# Designing a minibinder for a TorD family chaperone

The target is a molecular chaperone of the TorD family.

Target sequence: MLPKRLTTALGLRGVFTAKDTNSLISACNKLEIKIENNEQFEGEFNRYFVGPQAPIAPPYASFYLDGGGAIMGKTTQTVRELYDLMGLINPKEGSLPEDFLGLELDAYYQLLHIELTKNIHYLQSLRLHFLKEHIAMWIPLFIQAAKNSDHTPSPSLLALLDSLNAFINTELSN

Starting binder sequence: MTPEEMKEKLLKIIEEMMAEGDPSEEKIQKFIDISREMLKAGMTDVAEIIAKNMSEDVLLKAMSKVFNR

Computed backbone of the complex, before any changes:
Amino acid sequence: MLPKRLTTALGLRGVFTAKDTNSLISACNKLEIKIENNEQFEGEFNRYFVGPQAPIAPPYASFYLDGGGAIMGKTTQTVRELYDLMGLINPKEGSLPEDFLGLELDAYYQLLHIELTKNIHYLQSLRLHFLKEHIAMWIPLFIQAAKNSDHTPSPSLLALLDSLNAFINTELSN
Amino acid sequence: MTPEEMKEKLLKIIEEMMAEGDPSEEKIQKFIDISREMLKAGMTDVAEIIAKNMSEDVLLKAMSKVFNR
């Protein structure tokens, strides 16, 4: 049985990497988020984070950290180099920017999984550095952008955002 | 380059970075380049090789310099 920290990370990664309604709902169910109307929720999720219109809260670190609302800026290159320094696999290389929330959650999961299953204590410092110096600097801004928009998020979307926020805060305590 | 040759190249760069203590941008870039090559070749043990051979201090200094580029 995987530790709860790992299953939560996988669930959050699964939400933000979902390619269809069934995958999105399945990932939300693993996070114990109630979804009453699957198509309505997917439409809301896409409006907030995916498109085709400009997302209400784009899930990319560069959007929040590089200024000017640009994606694929300096932060994207920095994150790619950090993956190389840590030897982390990017399964979506060339398809998605390295600073996409789903990929950063996957990278964090990779570090945490190796740390906990292989008992490599040294990786704790790398994981915490990535968390404190990068993830924690932008993901709260992403959450605020979603919550403080001119749109009213559904209870289910709020629960998702709260799950992500709680995960980050719990990880900062470890 | 074979996986074994890539591993030997990575270990040599790690040794050079460790000798410097505060690794130079030149060595950091060489490390990044070979790690990326190994990852693109489908190697799944790159993180473990780095963890076993690079000191925590040297790698954290390299990460900090990448953040400040």
């Amino acid at each position: 049985m995987l530790p709860k920290r790992l299953t939560t990370a996988l669930g959050l990664r699964g939400v933000f990497t979902a390619k269809d309604t069934n995958s999105l709902i399945s990932a939300c169910n693993k996070l114990e988020i109630k979804i009453e109307n699957n198509e309505q929720f997917e439409g809301e999720f896409n409006r907030y984070f995916v498109g085709p219109q400009a997302p209400i809260a784009p899930p990319y670190a560069s959007f929040y950290l590089d200024g000017g609302g640009a994606i694929m800026g300096k932060t994207t290159q920095t994150v790619r180099e950090l993956y190389d320094l840590m030897g982390l696999i990017n399964p979506k290389e060339g398809s998605l920017p390295e600073d996409f929330l789903g990929l950063e959650l996957d990278a964090y999961y990779q570090l945490l999984h190796i740390e906990l299953t292989k008992n490599i204590h040294y990786l704790q410092s790398l994981r915490l550095h990535f968390l404190k110096e990068h993830i924690a600097m932008w993901i709260p801004l992403f959450i605020q952008a979603a919550k403080n928009s001119d749109h009213t998020p559904s209870p289910s979307l709020l629960a998702l955002l709260d799950s992500l926020n709680a995960f980050i805060n719990t990880e900062l305590s470890n | 380059m074979t996986p074994e040759e890539m591993k030997e190249k990575l270990l040599k760069i790690i040794e050079e970075m460790m000798a410097e203590g505060d690794p130079s941008e030149e060595k950091i870039q060489k490390f990044i380049d070979i790690s990326r090559e190994m990852l693109k070749a489908g190697m799944t043990d790159v993180a473990e090789i780095i963890a076993k051979n690079m000191s925590e201090d040297v790698l954290l200094k390299a990460m900090s310099k990448v953040f400040n580029r």

Nothing here is measured in the laboratory: all structures and effects on binding are computational predictions.

## Binder helices 2 and 3

Problem: The first step mutates glutamate 48 to aspartate in binder helix 3. How does it compare with the parent, meaning the best design so far?

Solution: The modelled interaction is essentially unchanged, so the starting design remains the parent. Glu48 lies against target Lys118 and forms a salt bridge with it, whereas the shorter aspartate hardly reaches it. Elsewhere, binder Met63 gains contact with target Leu126, while binder Phe67 loses target Leu82 and His129. The salt bridge appears dispensable.

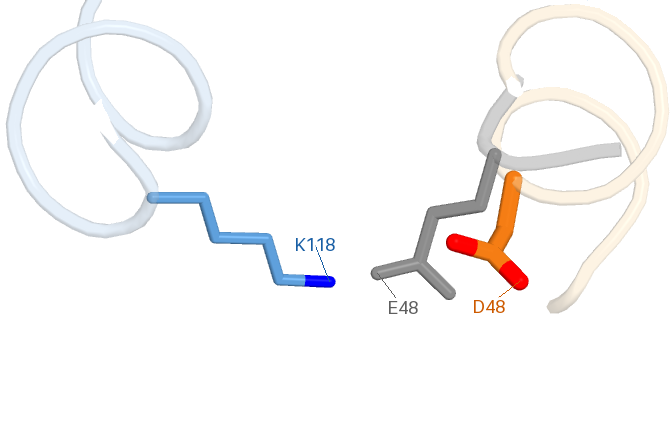
Glutamate 48 to aspartate beside target Lys118, with the old side chain in gray, the new one in orange and the target in blue. Only one of the repeated predictions is pictured each time, with dashes for its possible hydrogen bonds; the description keeps to bonds found in a majority of the models.

Problem: What does reversing a charge in helix 2, by mutating arginine 36 to glutamate, do?

Solution: The variant matches the parent in silico and is not kept. Arg36 forms salt bridges with target Asp84 and Glu93 but sits near the positive Arg80. Glutamate inverts this, pairing with Arg80 while facing the acids. On this mixed patch, either charge probably meets both attraction and repulsion.

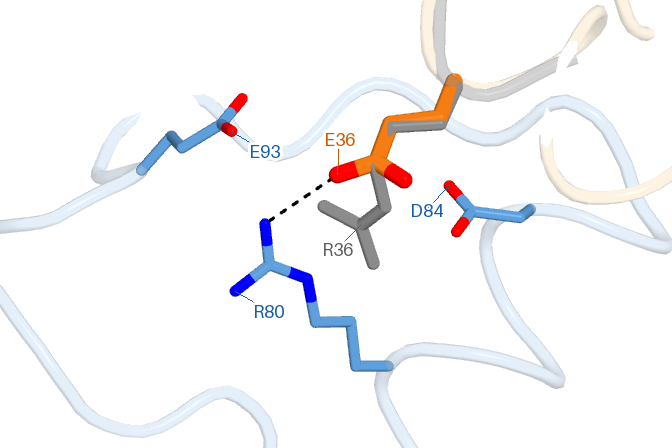
Arginine 36 to glutamate, with target Arg80, Asp84 and Glu93.

Problem: What if the mutation is arginine 36 to asparagine?

Solution: The modelled interaction gets far weaker, and Arg36 stays. No reliable bound structure emerges, so the new contacts are unknown. Since arginine and glutamate both serve, the position may need a long, charged residue that favors a helix, and asparagine is short, neutral and a poorer helix former.

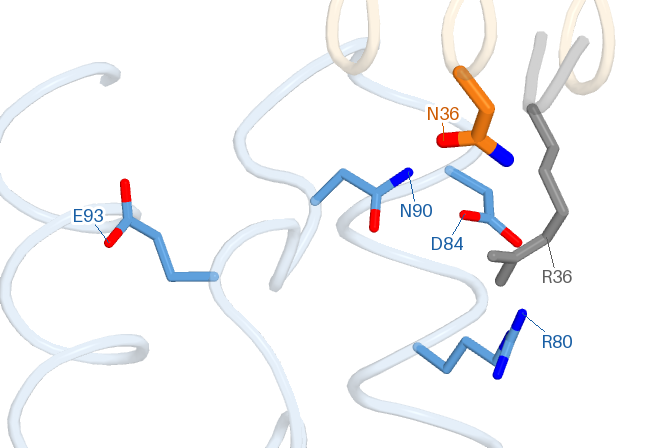
Arginine 36 to asparagine, with target Arg80, Asp84, Asn90 and Glu93.

Problem: In helix 3, how does mutating alanine 47 to valine fare?

Solution: It outperforms the parent in silico, and Val47 is carried forward. Alanine touches only Gly87, in a target loop. Valine keeps that contact, adds a hydrogen bond between its backbone and that of Gly87, and reaches target Ile114. The larger nonpolar side chain plausibly fills spare room and seats the helix against the loop.

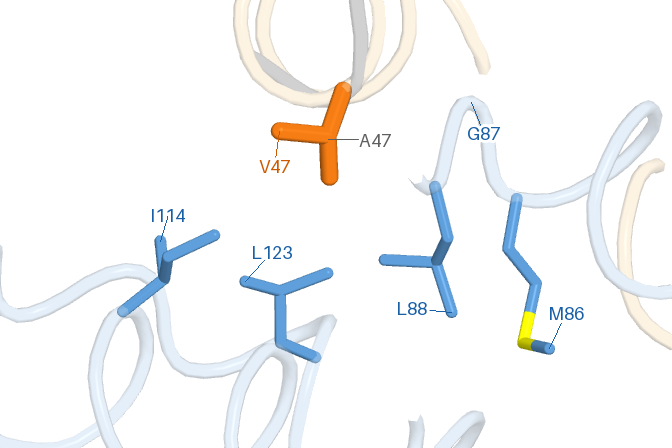
Alanine 47 to valine, with target Gly87, Ile114 and Leu123 among the residues shown.

Problem: Mutating isoleucine 50 to leucine shifts a side-chain branch in helix 3. What follows?

Solution: The modelled interaction gets weaker, so Ile50 is retained. Isoleucine only grazes the target, while leucine rests against target Met86 and Tyr122. However, binder Val47 loses its backbone hydrogen bond to target Gly87, and binder Glu48 and Ala62 lose their packing against target Lys118 and Leu85, respectively. The local gain seems to disturb the wider fit.

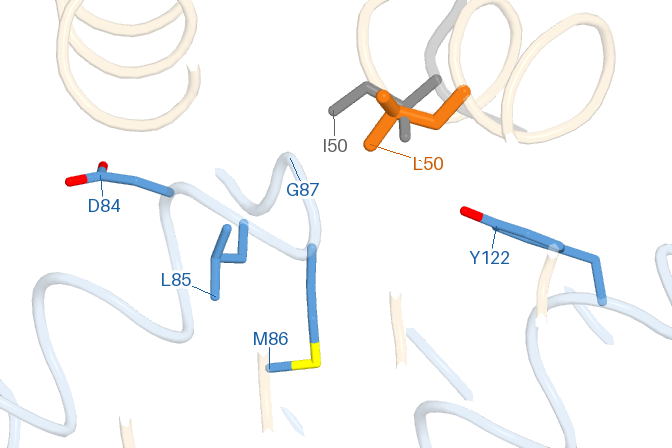
Isoleucine 50 to leucine, with target Asp84 through Gly87 and Tyr122.

Problem: What is the effect of mutating lysine 40 to arginine in helix 2?

Solution: The two designs perform alike in silico, and the parent stands. Both side chains lie against target Glu93, and arginine adds a salt bridge that the parent lacks. An ion pair with a loop residue may gain little when water competes for both charges.

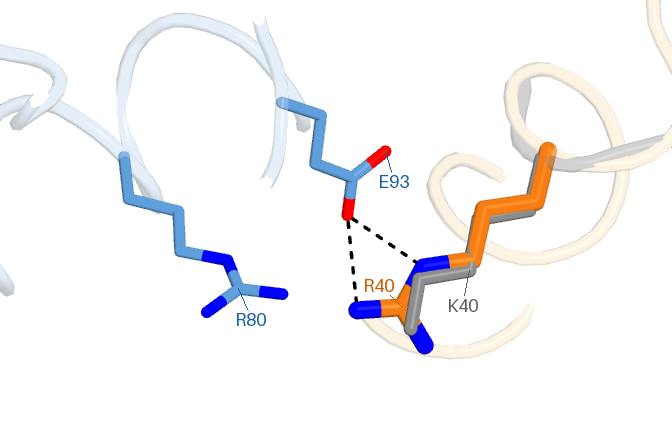
Lysine 40 to arginine, with target Arg80 and Glu93.

## Binder helix 4 and the middle of helix 2

Problem: This step mutates leucine 59 to methionine in helix 4. How does the design respond?

Solution: The modelled interaction gets stronger, and the parent now carries Met59 alongside Val47. Both leucine and methionine contact a hydrophobic patch of target Leu85, Tyr122 and Leu126. The gains appear elsewhere: binder Val47 reaches target Leu123, and binder Met54 settles against target Tyr122. Flexible, unbranched methionine may let the surrounding surfaces fit more closely.

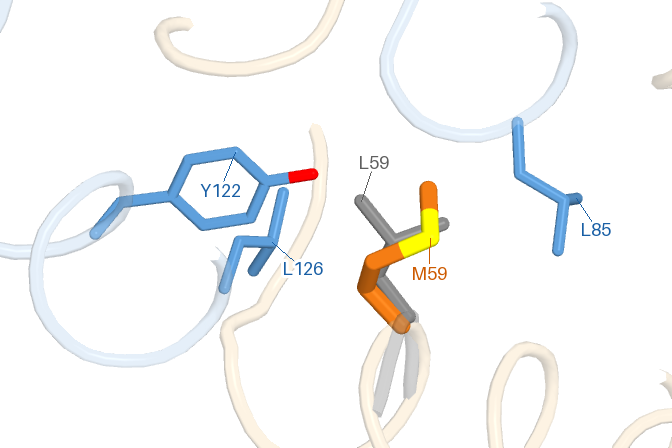
Leucine 59 to methionine, with target Leu85, Tyr122 and Leu126.

Problem: Further along helix 4, what comes of mutating serine 64 to aspartate?

Solution: Predicted binding holds level, so Ser64 remains. Serine scarcely meets target His129, while aspartate forms a hydrogen bond to it. That bond may only repay the cost of shedding water.

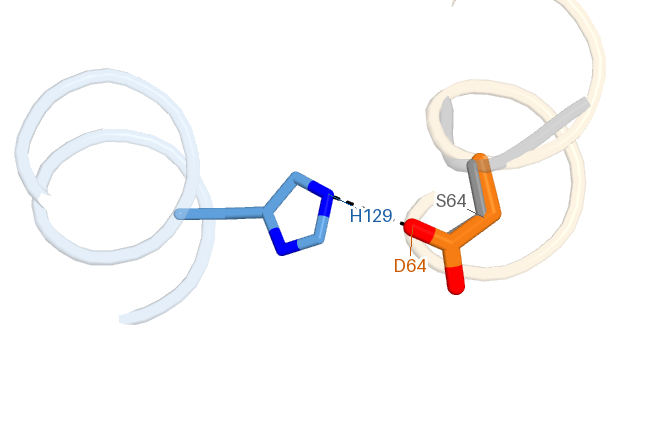
Serine 64 to aspartate, with target His129.

Problem: How does mutating serine 35 to arginine in helix 2 compare with the parent?

Solution: It underperforms by a wide margin in silico and is dropped. Serine sits against target Asp84 and forms a hydrogen bond to its backbone. Arginine does the same with both Asp84 and Gly87, but binder Arg36, Leu39 and Val46 lose their packing against target Arg80, Leu88 and Gly87, respectively. The bulky side chain probably pries apart a close-fitting region.

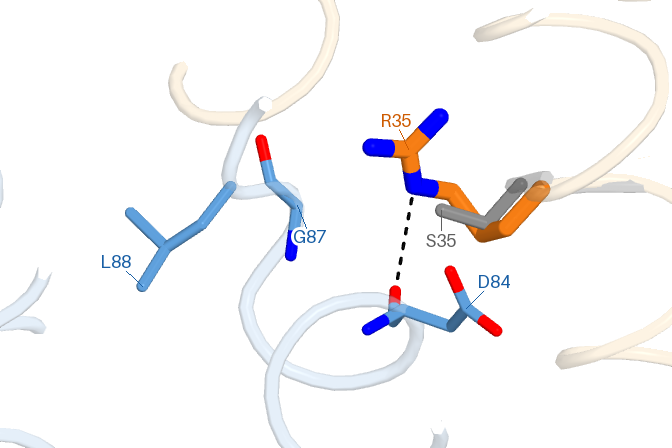
Serine 35 to arginine, with target Asp84, Gly87 and Leu88.

Problem: Back in helix 4, what does mutating serine 64 to asparagine do?

Solution: There is no appreciable change in the modelled interaction, and the parent is kept. Like aspartate, asparagine turns a marginal contact with target His129 into a hydrogen bond. Whether charged or neutral, a polar partner here appears to add little.

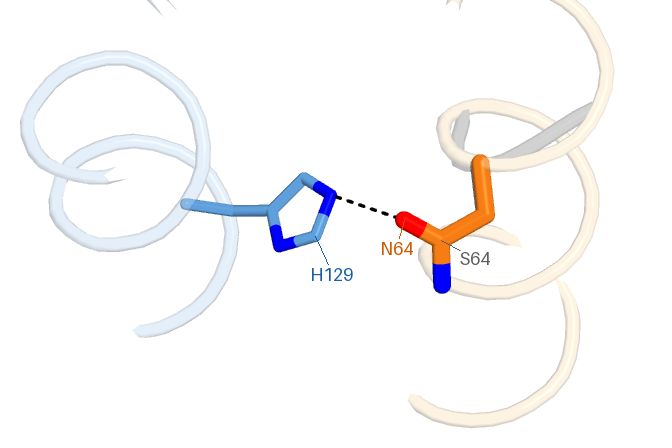
Serine 64 to asparagine, with target His129.

## The binder's loops and the face of helix 4

Problem: In the loop before helix 4, what happens on mutating methionine 54 to tyrosine?

Solution: The modelled interaction becomes much weaker, so Met54 stays. Methionine rests against target Tyr122, but the variant cannot be placed on the target with confidence. A rigid ring may not fit where a flexible chain does, though there are no dependable contacts to confirm this.

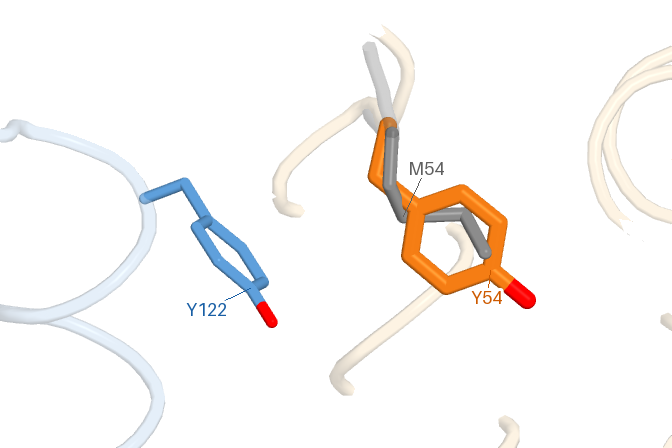
Methionine 54 to tyrosine, with target Tyr122.

Problem: Next door in that loop, how does mutating serine 55 to proline turn out?

Solution: It ties with the parent in silico and is not adopted. Either residue makes only glancing contact with target Tyr122, and the loop seems to tolerate proline's restricted backbone without benefiting from it.

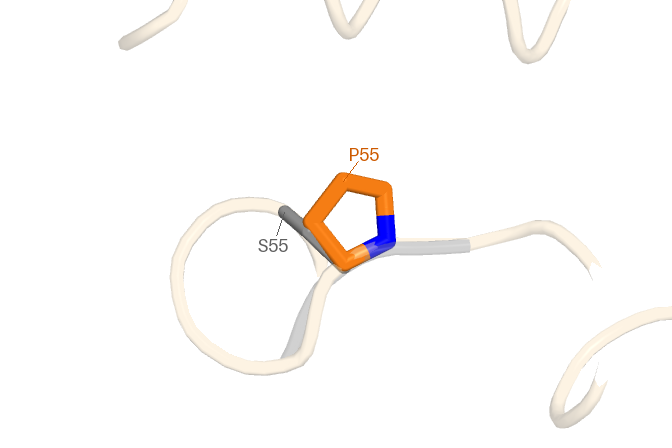
Serine 55 to proline, with no target residue near enough to draw.

Problem: What results from mutating alanine 62 to phenylalanine in helix 4?

Solution: In silico, the variant greatly underperforms the parent and is discarded. Ala62 lies against target Leu85, whereas phenylalanine yields no trustworthy model of the complex. A likely explanation is that the space suits a methyl group and cannot hold a ring.

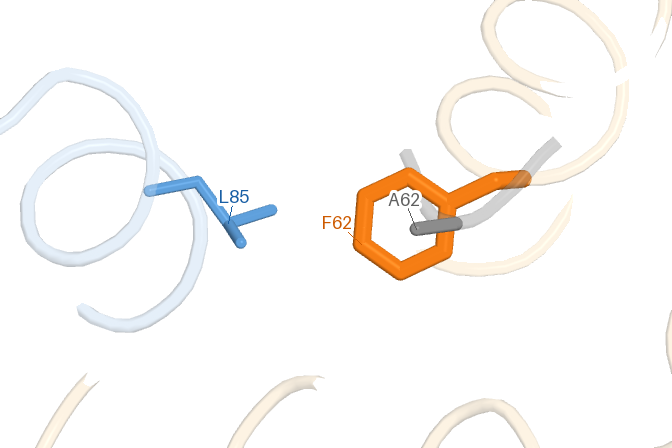
Alanine 62 to phenylalanine, with target Leu85.

Problem: One position along, what does mutating methionine 63 to serine bring?

Solution: A weaker modelled interaction results, and Met63 is kept. Methionine spans target Leu82, Leu85, Met86, Leu126 and His129, while serine offers only a hydrogen bond to His129. That polar link apparently cannot replace broad coverage of a mostly hydrophobic surface.

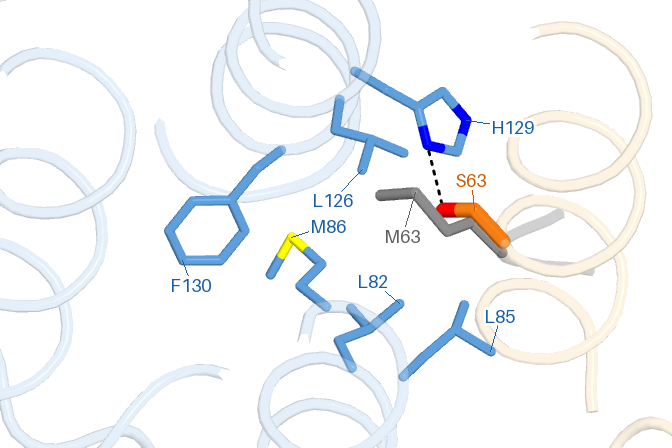
Methionine 63 to serine, with target Leu82, Leu85, Met86, Leu126, His129 and Phe130.

Problem: In the loop between helices 2 and 3, what is the effect of mutating methionine 43 to phenylalanine?

Solution: The modelled interaction stays about as strong, leaving the parent in place. Both residues merely brush target Ile89, so the ring finds little to grip. Binder Val47 loses its backbone hydrogen bond to target Gly87, which suggests that this bond alone is not decisive.

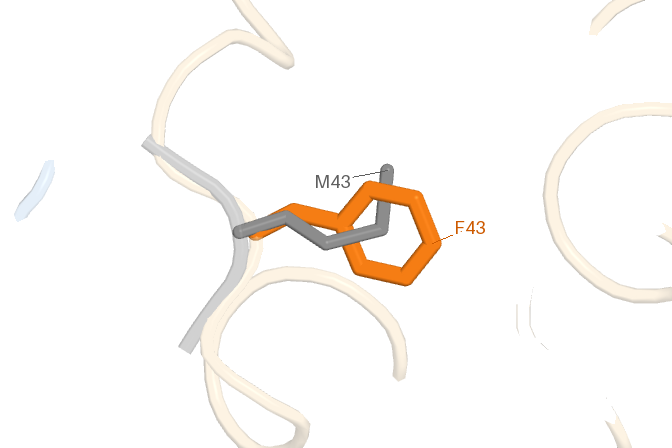
Methionine 43 to phenylalanine, with no target residue close enough to show.

## Along the target's Lys74 to Leu85 stretch

Problem: How does the design fare on mutating isoleucine 28 to methionine in helix 2?

Solution: The modelled interaction gets far weaker, and Ile28 remains. Isoleucine only skims target Leu85, and the variant has no reliable bound arrangement, so the contacts do not explain the loss. Ile28 might instead support the binder's own fold.

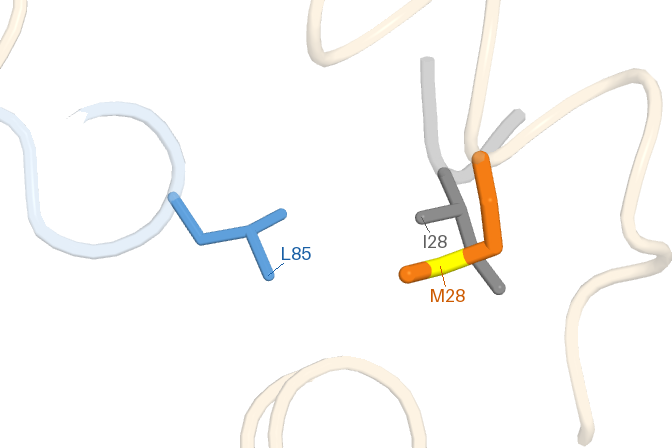
Isoleucine 28 to methionine, with target Leu85.

Problem: In helix 4, what follows from mutating methionine 59 to alanine?

Solution: This variant underperforms heavily in silico, so Met59 stays. Alanine still touches target Tyr122 but no longer reaches Leu85 or Leu126. Binder Ile32, Met54 and Ala62 also lose contact with target Glu81, Tyr122 and Leu85, respectively. With methionine ahead of leucine and alanine far behind methionine, the site appears to reward nonpolar reach.

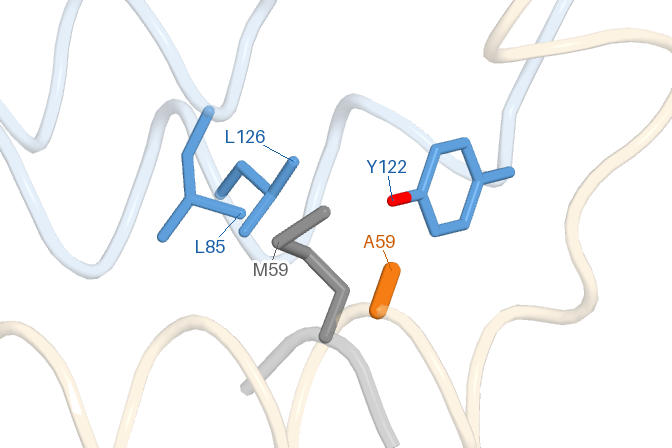
Methionine 59 to alanine, with target Leu85, Tyr122 and Leu126.

Problem: At the binder's C terminus, what does mutating arginine 69 to tyrosine do?

Solution: The modelled interaction weakens sharply, and the parent is retained. Arg69 forms a salt bridge with target Glu81, and its backbone makes a hydrogen bond to target Lys74. Tyrosine loses both, only grazing Lys74 and Thr78, and binder Val47 parts from target Leu123. Those polar links probably anchor this end of the binder.

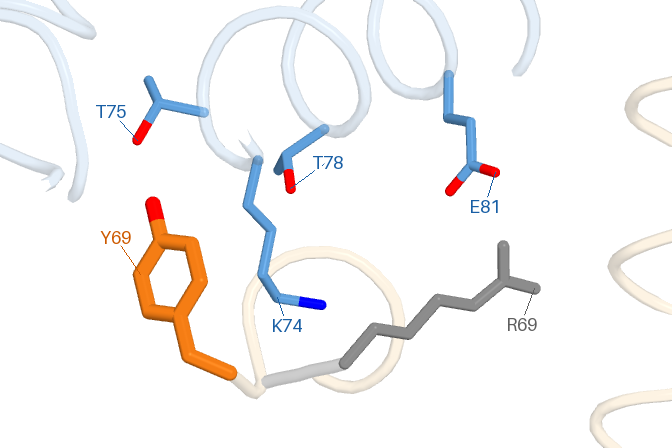
Arginine 69 to tyrosine, with target Lys74, Thr75, Thr78 and Glu81.

## The whole interface

The best design carries two mutations, alanine 47 to valine and leucine 59 to methionine, and outperforms the starting design in silico.

Final binder sequence: MTPEEMKEKLLKIIEEMMAEGDPSEEKIQKFIDISREMLKAGMTDVVEIIAKNMSEDVMLKAMSKVFNR

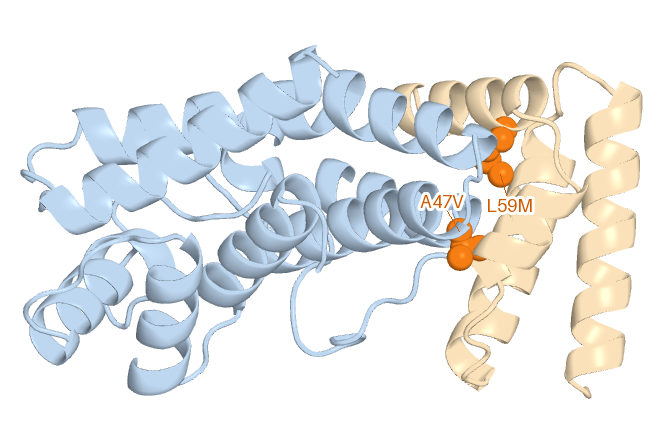
The final complex, with the target in pale blue, the binder in pale orange and the changed side chains, Val47 and Met59, as orange spheres.

The predictions favor a binder that covers the target's hydrophobic surface around Leu82, Leu85, Tyr122 and Leu126 with long, flexible nonpolar side chains. Methionine is the best residue tried at binder positions 54, 59 and 63, while valine is preferred to alanine at 47, beside target Gly87. Binder Phe31, Ile32, Leu39, Leu60, Val66 and Phe67 also line the modelled interface, though no step tests them.

Where the two proteins approach closely, the predictions favor small binder residues: serine at 35 and alanine at 62. They also favor arginine at 69, opposite target Glu81, and a long charged residue of either sign at 36. Added polar contacts at binder positions 40 and 64 bring no predicted gain, and the substitutions tried at 43, 48 and 55 make little difference.

The binder changes to avoid, by these predictions, are bulk at 35 or 62, tyrosine at 54 or 69, short side chains at 59 or 63, and asparagine at 36. Isoleucine is worth keeping at 28 and 50, where even conservative mutations weaken the modelled interaction although the original residues hardly meet the target.